# A helical minibinder against an ArnR1-like winged helix-turn-helix protein

The starting design was a 90-residue minibinder that laid its second and third helices against a helical face of the target, an ArnR1-like winged helix-turn-helix domain-containing protein from Methanomethylovorans. Every structure and binding outcome described here was computed, not measured.

Target sequence: MVETDDLDDLIMTKPGPREAKKMEHDMLNRAASNPVRRKLIQEIGIYGASKDELLKNLALQETAFKFQIDYLLHQELVKEEEGKYRLTDKGLEILEMHR

Starting design: PSEATKAALKAEFKALVEELIEEGEQALEEIRKEHPGIEFPDSYFQLFLNFMNSLIEDSEPENFAQDLAVAKEALEEFIDEQNWYLSYFQ

Structure prediction before any mutation:
């Protein structure tokens, strides 16, 4: 159904996609707001990394790793494949944004 | 330490983590009470709860202080996540 907003569009710029884009940017910024998550994303990188590699290379306690990797899995920024963690497309966006 | 000492320390650690779980439950209830029209996803709470229960199950006495600090960070991040989710309805 056409609403009065269509008339306002003839006078004003296009609304709508800004809220979706803001939410996406805020989600990525929130995921990167924690230093451990940033380091995990960077260390996983484009090639992936195992749990042992991540713990060793980042000098992480297992508990701190578990909390943050579970968060990244829940947000679908990271996925687990064949004993390794890999970035999803969204995780790769964060990697590109936060070098 | 003796097995009895380890059991006592583990019971104390469990009680402390359970207090943090209760604090998270109360914080979520307060947020939901102030925003009754918003449906908060259970998955964030389940993530928090699963993590906290894994600490109770798996932590060893030599790690209790460190693990408790991580549990407090998890609670703070859980609360921040609820407030972040809320921001899309305001």
């Amino acid at each position: 159904m056409v609403e009065t907003d269509d008339l306002d569009d003839l006078i004003m710029t296009k609304p709508g996609p800004r809220e979706a884009k803001k939410m996406e940017h805020d989600m990525l910024n929130r995921a990167a707001s924690n230093p451990v998550r940033r380091k995990l994303i960077q260390e996983i990188g484009i090639y992936g990394a195992s749990k042992d590699e991540l713990l060793k290379n980042l000098a992480l306690q297992e508990t701190a790793f578990k909390f943050q990797i579970d968060y990244l899995l829940h947000q679908e920024l990271v996925k687990e494949e064949e004993g390794k963690y890999r970035l999803t497309d969204k995780g790769l966006e964060i990697l590109e944004m936060h070098r | 330490p003796s097995e009895a000492t380890k059991a006592a320390l583990k019971a104390e650690f469990k009680a402390l983590v359970e207090e943090l779980i209760e604090e998270g439950e109360q914080a979520l209830e307060e947020i939901r009470k102030e925003h009754p029209g918003i449906e908060f996803p259970d998955s964030y709470f389940q993530l928090f709860l699963n993590f906290m229960n894994s600490l109770i199950e798996d932590s060893e006495p030599e790690n209790f202080a460190q693990d408790l600090a991580v549990a407090k960070e998890a609670l703070e991040e859980f609360i921040d996540e609820q407030n972040w989710y809320l921001s899309y309805f305001q």

From the binder's helix 2, Tyr44 and Leu47 rested against the target's His74, while Phe51 covered the target's Thr63, Lys66 and Phe67. Along helix 3, Asp67 hydrogen-bonded to the target's Thr63, Ala74 sat against the target's Phe67, and Glu77 and Glu81 formed salt bridges with the target's Arg37 and Arg30, respectively. Near the binder's C-terminus, Trp84 and Tyr88 lay across a target patch made of Met23, Asp26, Met27 and Arg30.

Each round tested one swap in the binder against the running best, initially this design.

## Helix 2 and neighbouring helix 1

In models of the complex, the variant with asparagine in place of Ser43 bound about as favorably as the running best. Serine had only grazed the target's His74, whereas asparagine lay against it and made hydrogen bonds, one involving backbone. Exposed polar groups give up water to make such bonds, which may explain why they brought no advantage. Ser43 stayed.

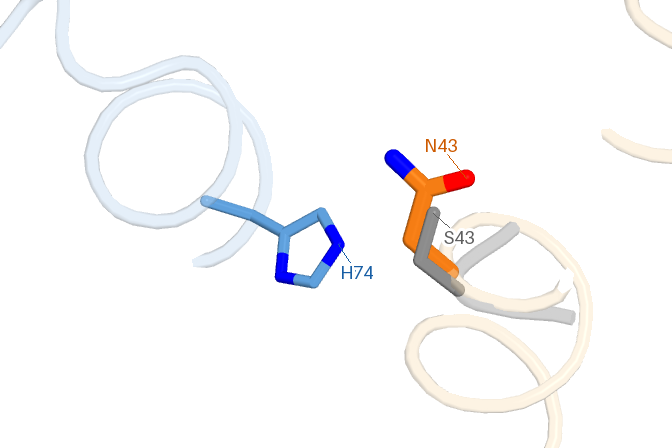
Asparagine (orange) in place of Ser43 (gray) beside the target's His74 (blue), with the old binder laid onto the new pose. Throughout, dashed lines are the polar contacts of just the one model drawn; a bond that most other predictions lack is treated as absent in the text.

The second round put leucine in place of Phe51, and the predicted verdict was neutral. Leucine kept the contact with the target's Phe67 but gave up Thr63 and Lys66, and the binder's Glu77 also came away from that target ring. A smaller hydrophobic side chain seemed sufficient here, though the swap was not kept.

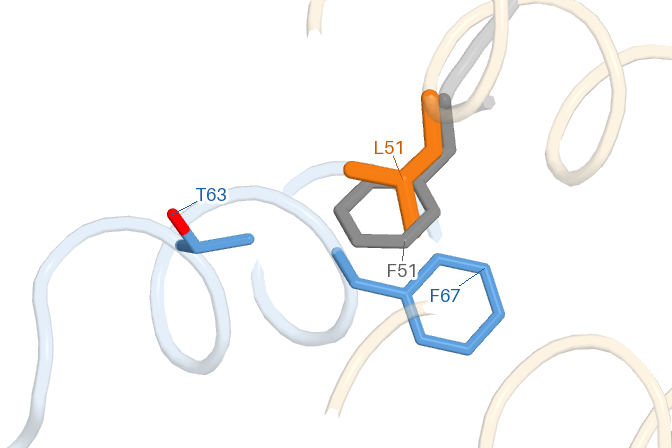
Leucine in place of Phe51 near the target's Thr63 and Phe67, with the old binder superposed on the new pose.

Once phenylalanine stood in place of Ile31, predicted affinity was higher, and this variant became the running best. Neither side chain made a lasting target contact from this site in helix 1. Elsewhere, however, the binder's Val70 now met the target's Ala64, and its Phe89 met the target's Met23. The larger ring may have adjusted the binder's internal packing and so changed how helix 3 was presented.

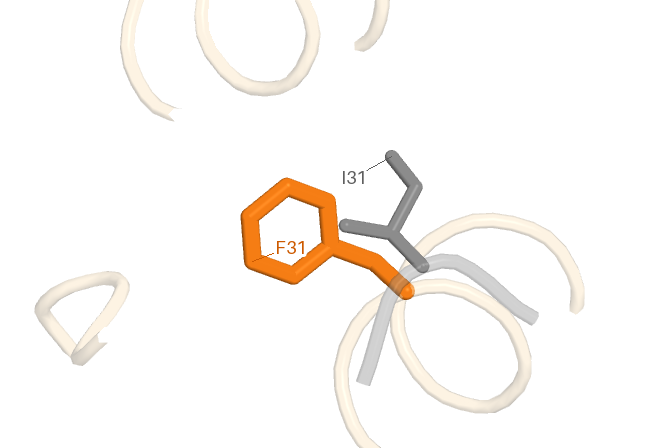
Phenylalanine in place of Ile31, with the old binder overlaid on the new pose and no target residue near enough to draw.

## The Met27 patch, the binder's loop and the His74 patch

With methionine in place of Trp84, the binder was predicted to hold the target far less firmly. The tryptophan on helix 3 had spanned the target's Asp26, Met27 and Arg30, and methionine reached only the latter two. New contacts from the binder's Ser43, Tyr44 and Tyr85 did not compensate. A thin, flexible chain was probably a poor substitute for the broad, rigid indole, and Trp84 remained.

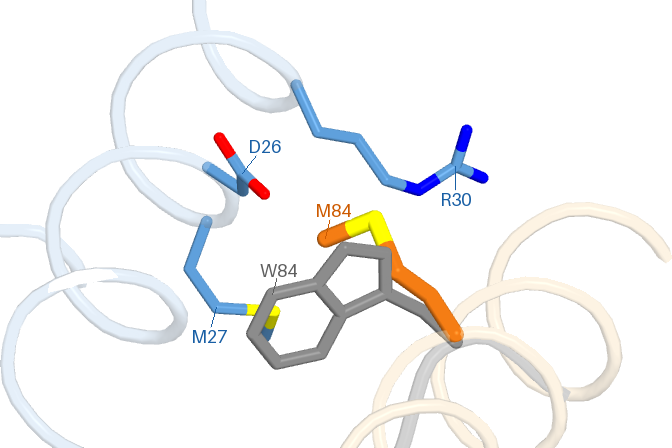
Methionine in place of Trp84 near the target's Asp26, Met27 and Arg30, with the old binder superposed on the new pose.

Given arginine in place of Glu39, the binder was expected to bind as before. The glutamate, in the loop between helices 1 and 2, had no stable partner on the target, and arginine merely brushed the target's Leu10. Although the nearby target segment was rich in aspartate, reversing the charge produced no steady salt bridge. The swap was set aside.

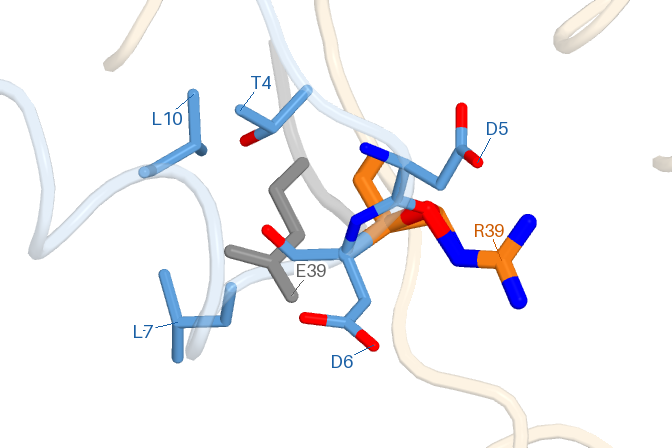
Arginine in place of Glu39, shown with the target's Thr4, Asp5, Asp6, Leu7 and Leu10.

In the modelled complex, the variant with lysine in place of Leu47 bound less favorably than the running best. Leucine had fitted against the target's Asp70, Tyr71 and His74. Lysine might have paired with that aspartate, but lost contact with it instead. The salt bridge from the binder's Glu81 to the target's Arg30 also went, along with some packing by the binder's Phe51 and Val70, although its Gly37 and Ser43 gained hydrogen bonds. A long, charged side chain apparently seated helix 2 less well, so Leu47 stayed.

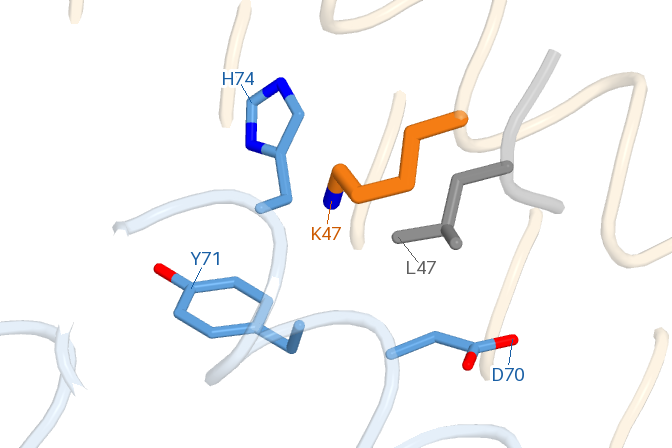
Lysine in place of Leu47 beside the target's Asp70, Tyr71 and His74.

Next came tyrosine in place of Glu39, and the computed verdict was a draw. Where glutamate had made no persistent contact, the ring lay against the target's Asp9, Leu10 and Thr13. The binder's Glu77 also gained a hydrogen bond to the target's Gln68, and its Tyr85 reached the target's Met27. The contacts did not explain why this brought no benefit, and the running best was unchanged.

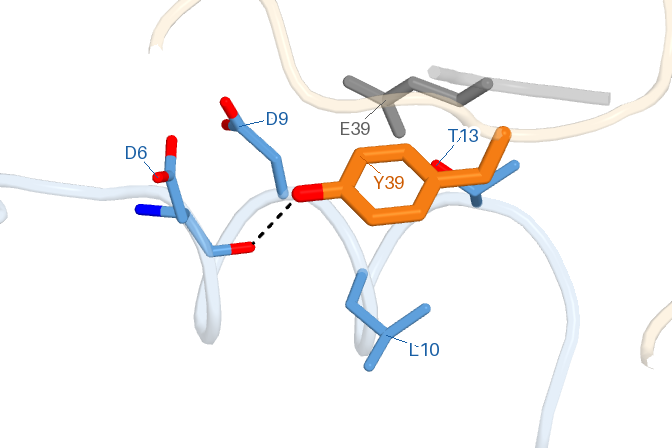
Tyrosine in place of Glu39, shown with the target's Asp6, Asp9, Leu10 and Thr13.

## Around the target's Thr63

Once tyrosine was in place of Leu55, predicted affinity was far lower, and the swap was dropped. Leucine, late in helix 2, had only skimmed the target's Thr63 in the running best. The tyrosine variant could not be placed reliably on the target, so its contacts were uncertain. One possibility is that the bulky ring did not fit here.

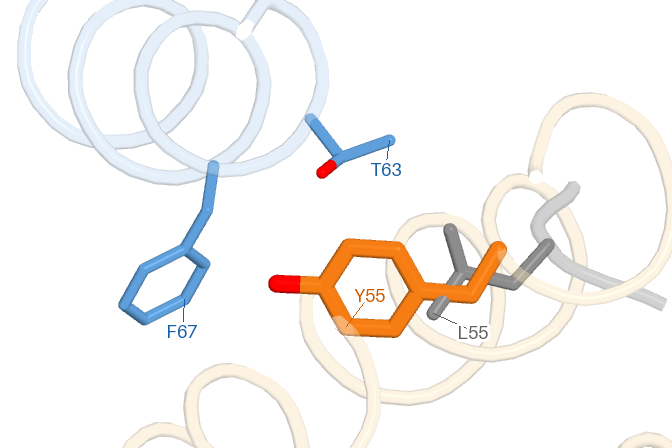
Tyrosine in place of Leu55, shown with the target's Thr63 and Phe67.

With valine in place of Leu55, the modelled binder held the target more firmly, and Val55 joined Phe31 in the running best. Valine touched the target's Thr63 as lightly as leucine had, so direct contact did not account for the gain. Taken with the tyrosine result, it suggested that less bulk here let the neighbouring surfaces settle together.

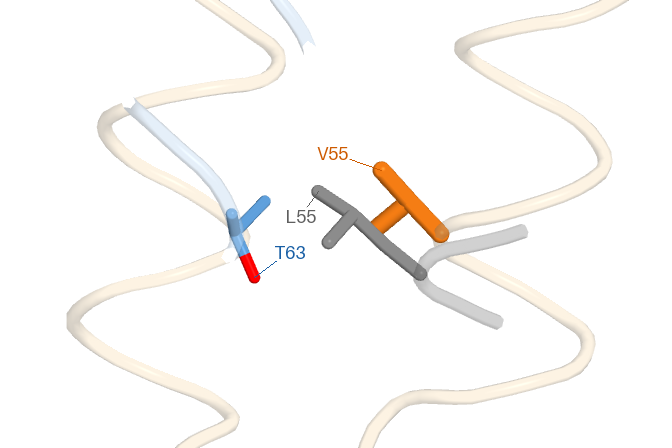
Valine in place of Leu55 near the target's Thr63.

Carrying leucine in place of Asp67, the binder was predicted to bind far more loosely. The aspartate, early in helix 3, had hydrogen-bonded to the target's Gln61 and Thr63. Leucine still lay against that threonine, but its side chain could make neither bond, probably leaving polar target groups unsatisfied. The binder's Tyr44, Val70 and Trp84 lost contacts too, while its Glu77 found new hydrogen bonds. Asp67 was retained.

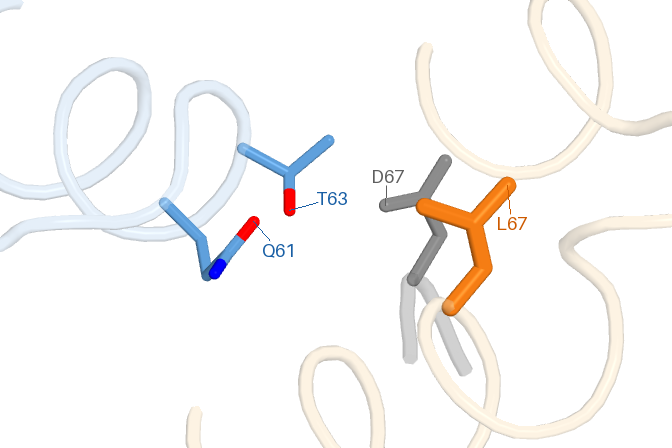
Leucine in place of Asp67 beside the target's Gln61 and Thr63.

## Along helices 3 and 1

In the computed complex, the variant with isoleucine in place of Phe89 bound far less favorably than the running best and was discarded. Phenylalanine, at the tip of helix 3, had rested on the target's Met23, whereas isoleucine found no stable contact. Aromatic rings pair well with methionine, but this swap alone could not separate the loss of that pairing from the cost of introducing a beta-branched residue into the helix.

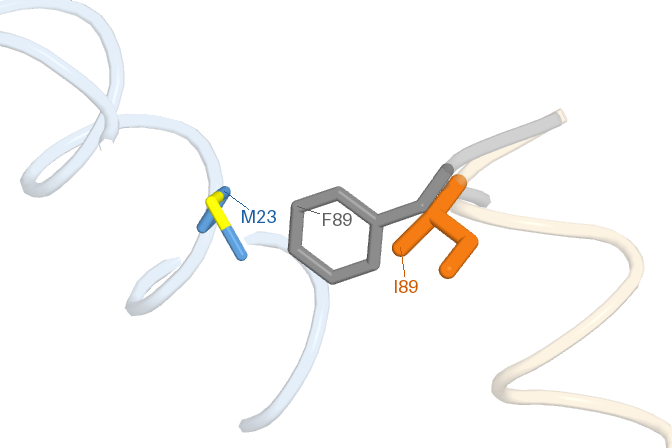
Isoleucine in place of Phe89, shown with the target's Met23.

The following round put glycine in place of Ala74, and the predicted verdict was a loss. The alanine methyl had sat against the target's Phe67, which glycine scarcely reached. The binder's Phe51 also left the target's Lys66, though its Glu77 gained a hydrogen bond to the target's Gln68. Glycine probably both left a small gap and loosened the helix, and Ala74 stayed.

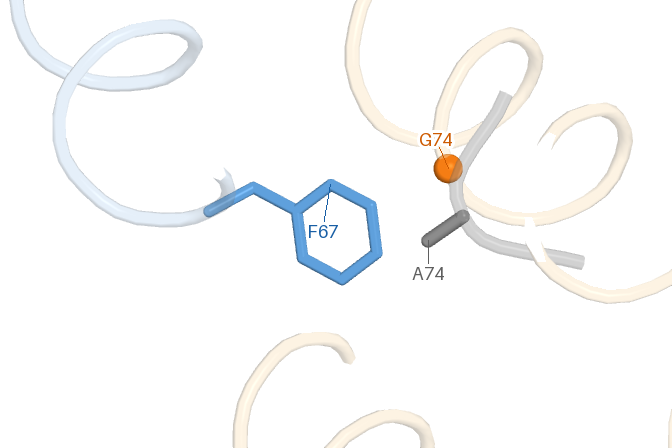
Glycine in place of Ala74 opposite the target's Phe67.

Once arginine stood in place of Glu23, predicted affinity was essentially unchanged. Neither residue engaged the target steadily from helix 1, and the only new contact was between the binder's Ser43 and the target's His74. Charge at this remote site seemed to matter little, and the swap was not carried forward.

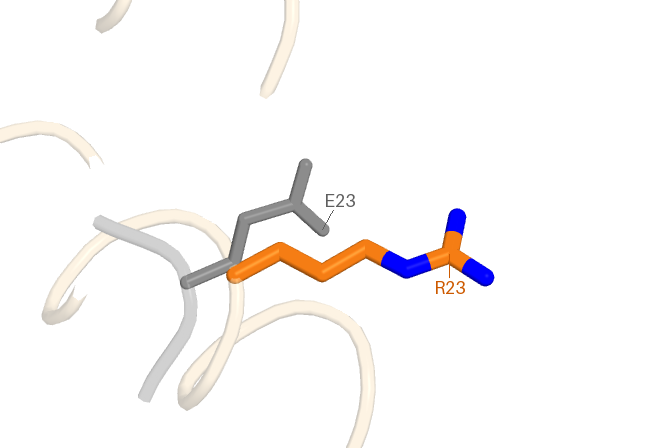
Arginine in place of Glu23, with no target residue close enough to be shown.

With threonine in place of Glu81, the binder was predicted to hold the target more firmly, and Thr81 entered the running best. Glutamate had made a salt bridge to the target's Arg30 and a hydrogen bond to its Tyr71. The shorter threonine hydrogen-bonded to that arginine, while the binder's Glu77, one turn away, took over both former interactions. The binder's Ser43 also settled against the target's His74. Removing one of two neighbouring carboxylates may have eased their repulsion and let the other sit better.

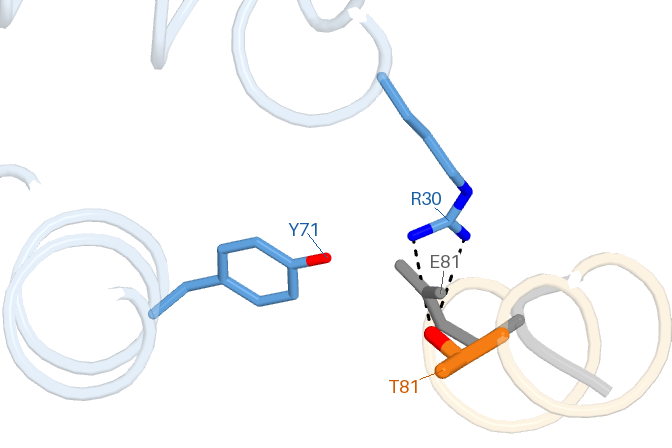
Threonine in place of Glu81 beside the target's Arg30 and Tyr71.

## The target's His74, Thr63 and Met23 patches

Given isoleucine in place of Leu47, the binder was expected to bind far more loosely. Leucine had contacted the target's Asp70, Tyr71 and His74, but isoleucine reached only the histidine, from which the binder's Tyr44 also withdrew. Since the two side chains are equal in size and similarly hydrophobic, the position of the branch was the likely cause. Leu47 was kept.

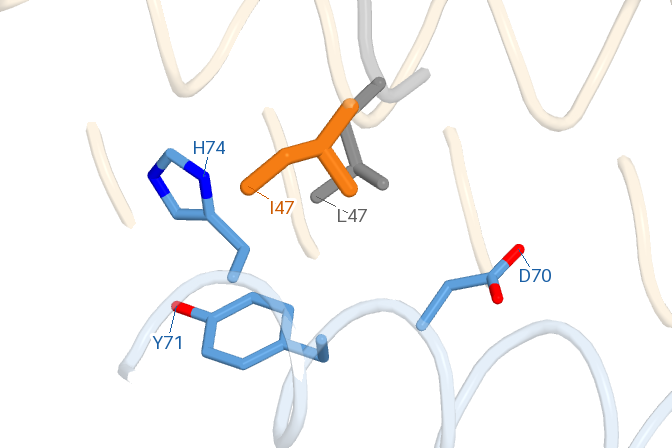
Isoleucine in place of Leu47, shown with the target's Asp70, Tyr71 and His74.

Modelled again, now alongside Thr81, the variant with leucine in place of Asp67 bound far less favorably than the running best. Leucine still touched the target's Thr63, but the hydrogen bond was gone, and the binder's Val70 again lost the target's Ala64. The same result in two backgrounds strengthened the case for a polar partner here, and the aspartate stayed.

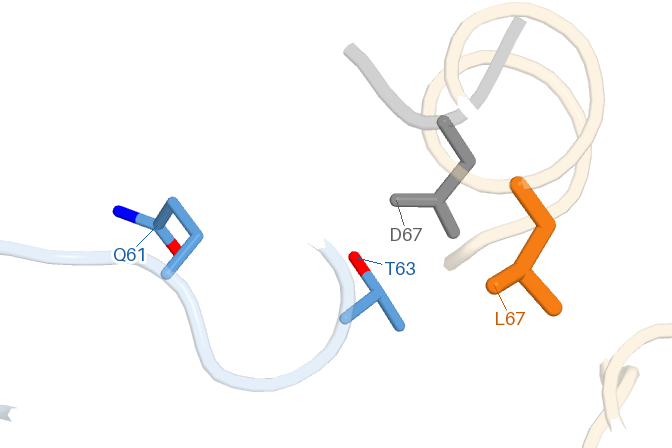
Leucine in place of Asp67, shown with the target's Gln61 and Thr63.

Then came lysine in place of Phe89, and the predicted verdict was neutral, leaving the running best as it was. Phenylalanine had lain against the target's Pro15 and Met23, and lysine held on to neither. Losing the ring's contacts therefore could not by itself explain the earlier isoleucine result. Lysine may have suited the helix end better, or the intervening Thr81 swap may have made the position more tolerant.

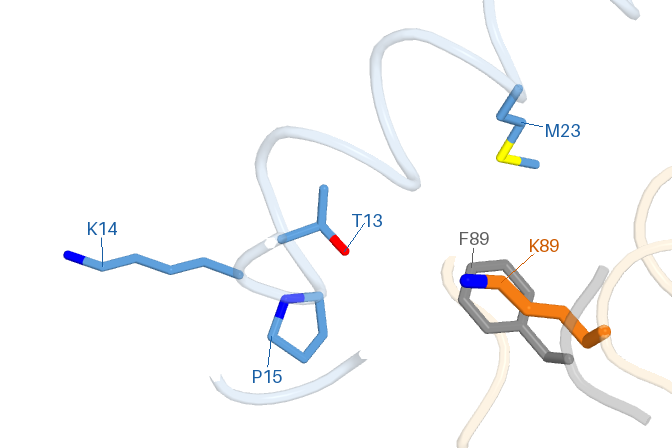
Lysine in place of Phe89, shown with the target's Thr13, Lys14, Pro15 and Met23.

## The interface as a whole

The overall best design carried phenylalanine in place of Ile31, valine in place of Leu55 and threonine in place of Glu81. It was predicted to bind far better than the start, with a confidently modelled interface.

Final design: PSEATKAALKAEFKALVEELIEEGEQALEEFRKEHPGIEFPDSYFQLFLNFMNSVIEDSEPENFAQDLAVAKEALEEFIDTQNWYLSYFQ

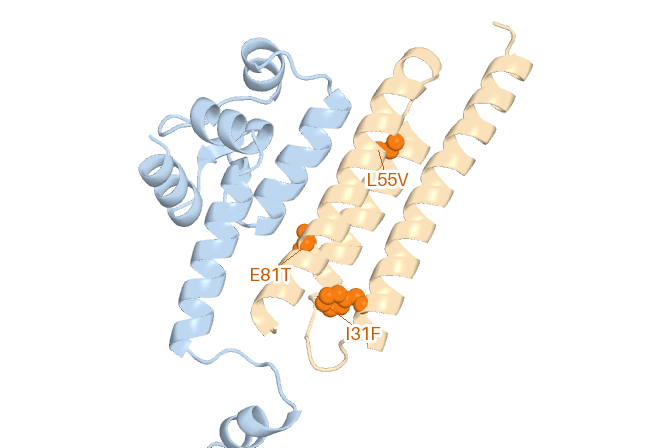
The whole final complex, with the target pale blue, the binder pale orange and the side chains that differ from the start as orange spheres.

The predictions favored a binder that presented closely fitting side chains from helices 2 and 3. Much of the interface rested on leucine at 47 against the target's Asp70, Tyr71 and His74, alanine at 74 against its Phe67, and a broad tryptophan at 84 across its Met23, Asp26, Met27 and Arg30. Among polar groups, they favored a hydrogen-bonding aspartate at 67 for the target's Thr63, and a short, neutral threonine at 81 that left the binder's Glu77 to bridge the target's Arg30 and Arg37. Phenylalanine at 31 and a compact valine at 55 seemed to help indirectly, while either phenylalanine or leucine served at 51.

The models gave no reward for extra contacts from binder positions 39 and 43, or for reversing the charge at 23. They argued against lysine or isoleucine at 47, a bulky tyrosine at 55, a nonpolar leucine at 67, glycine at 74, a slender methionine at 84 and isoleucine at 89.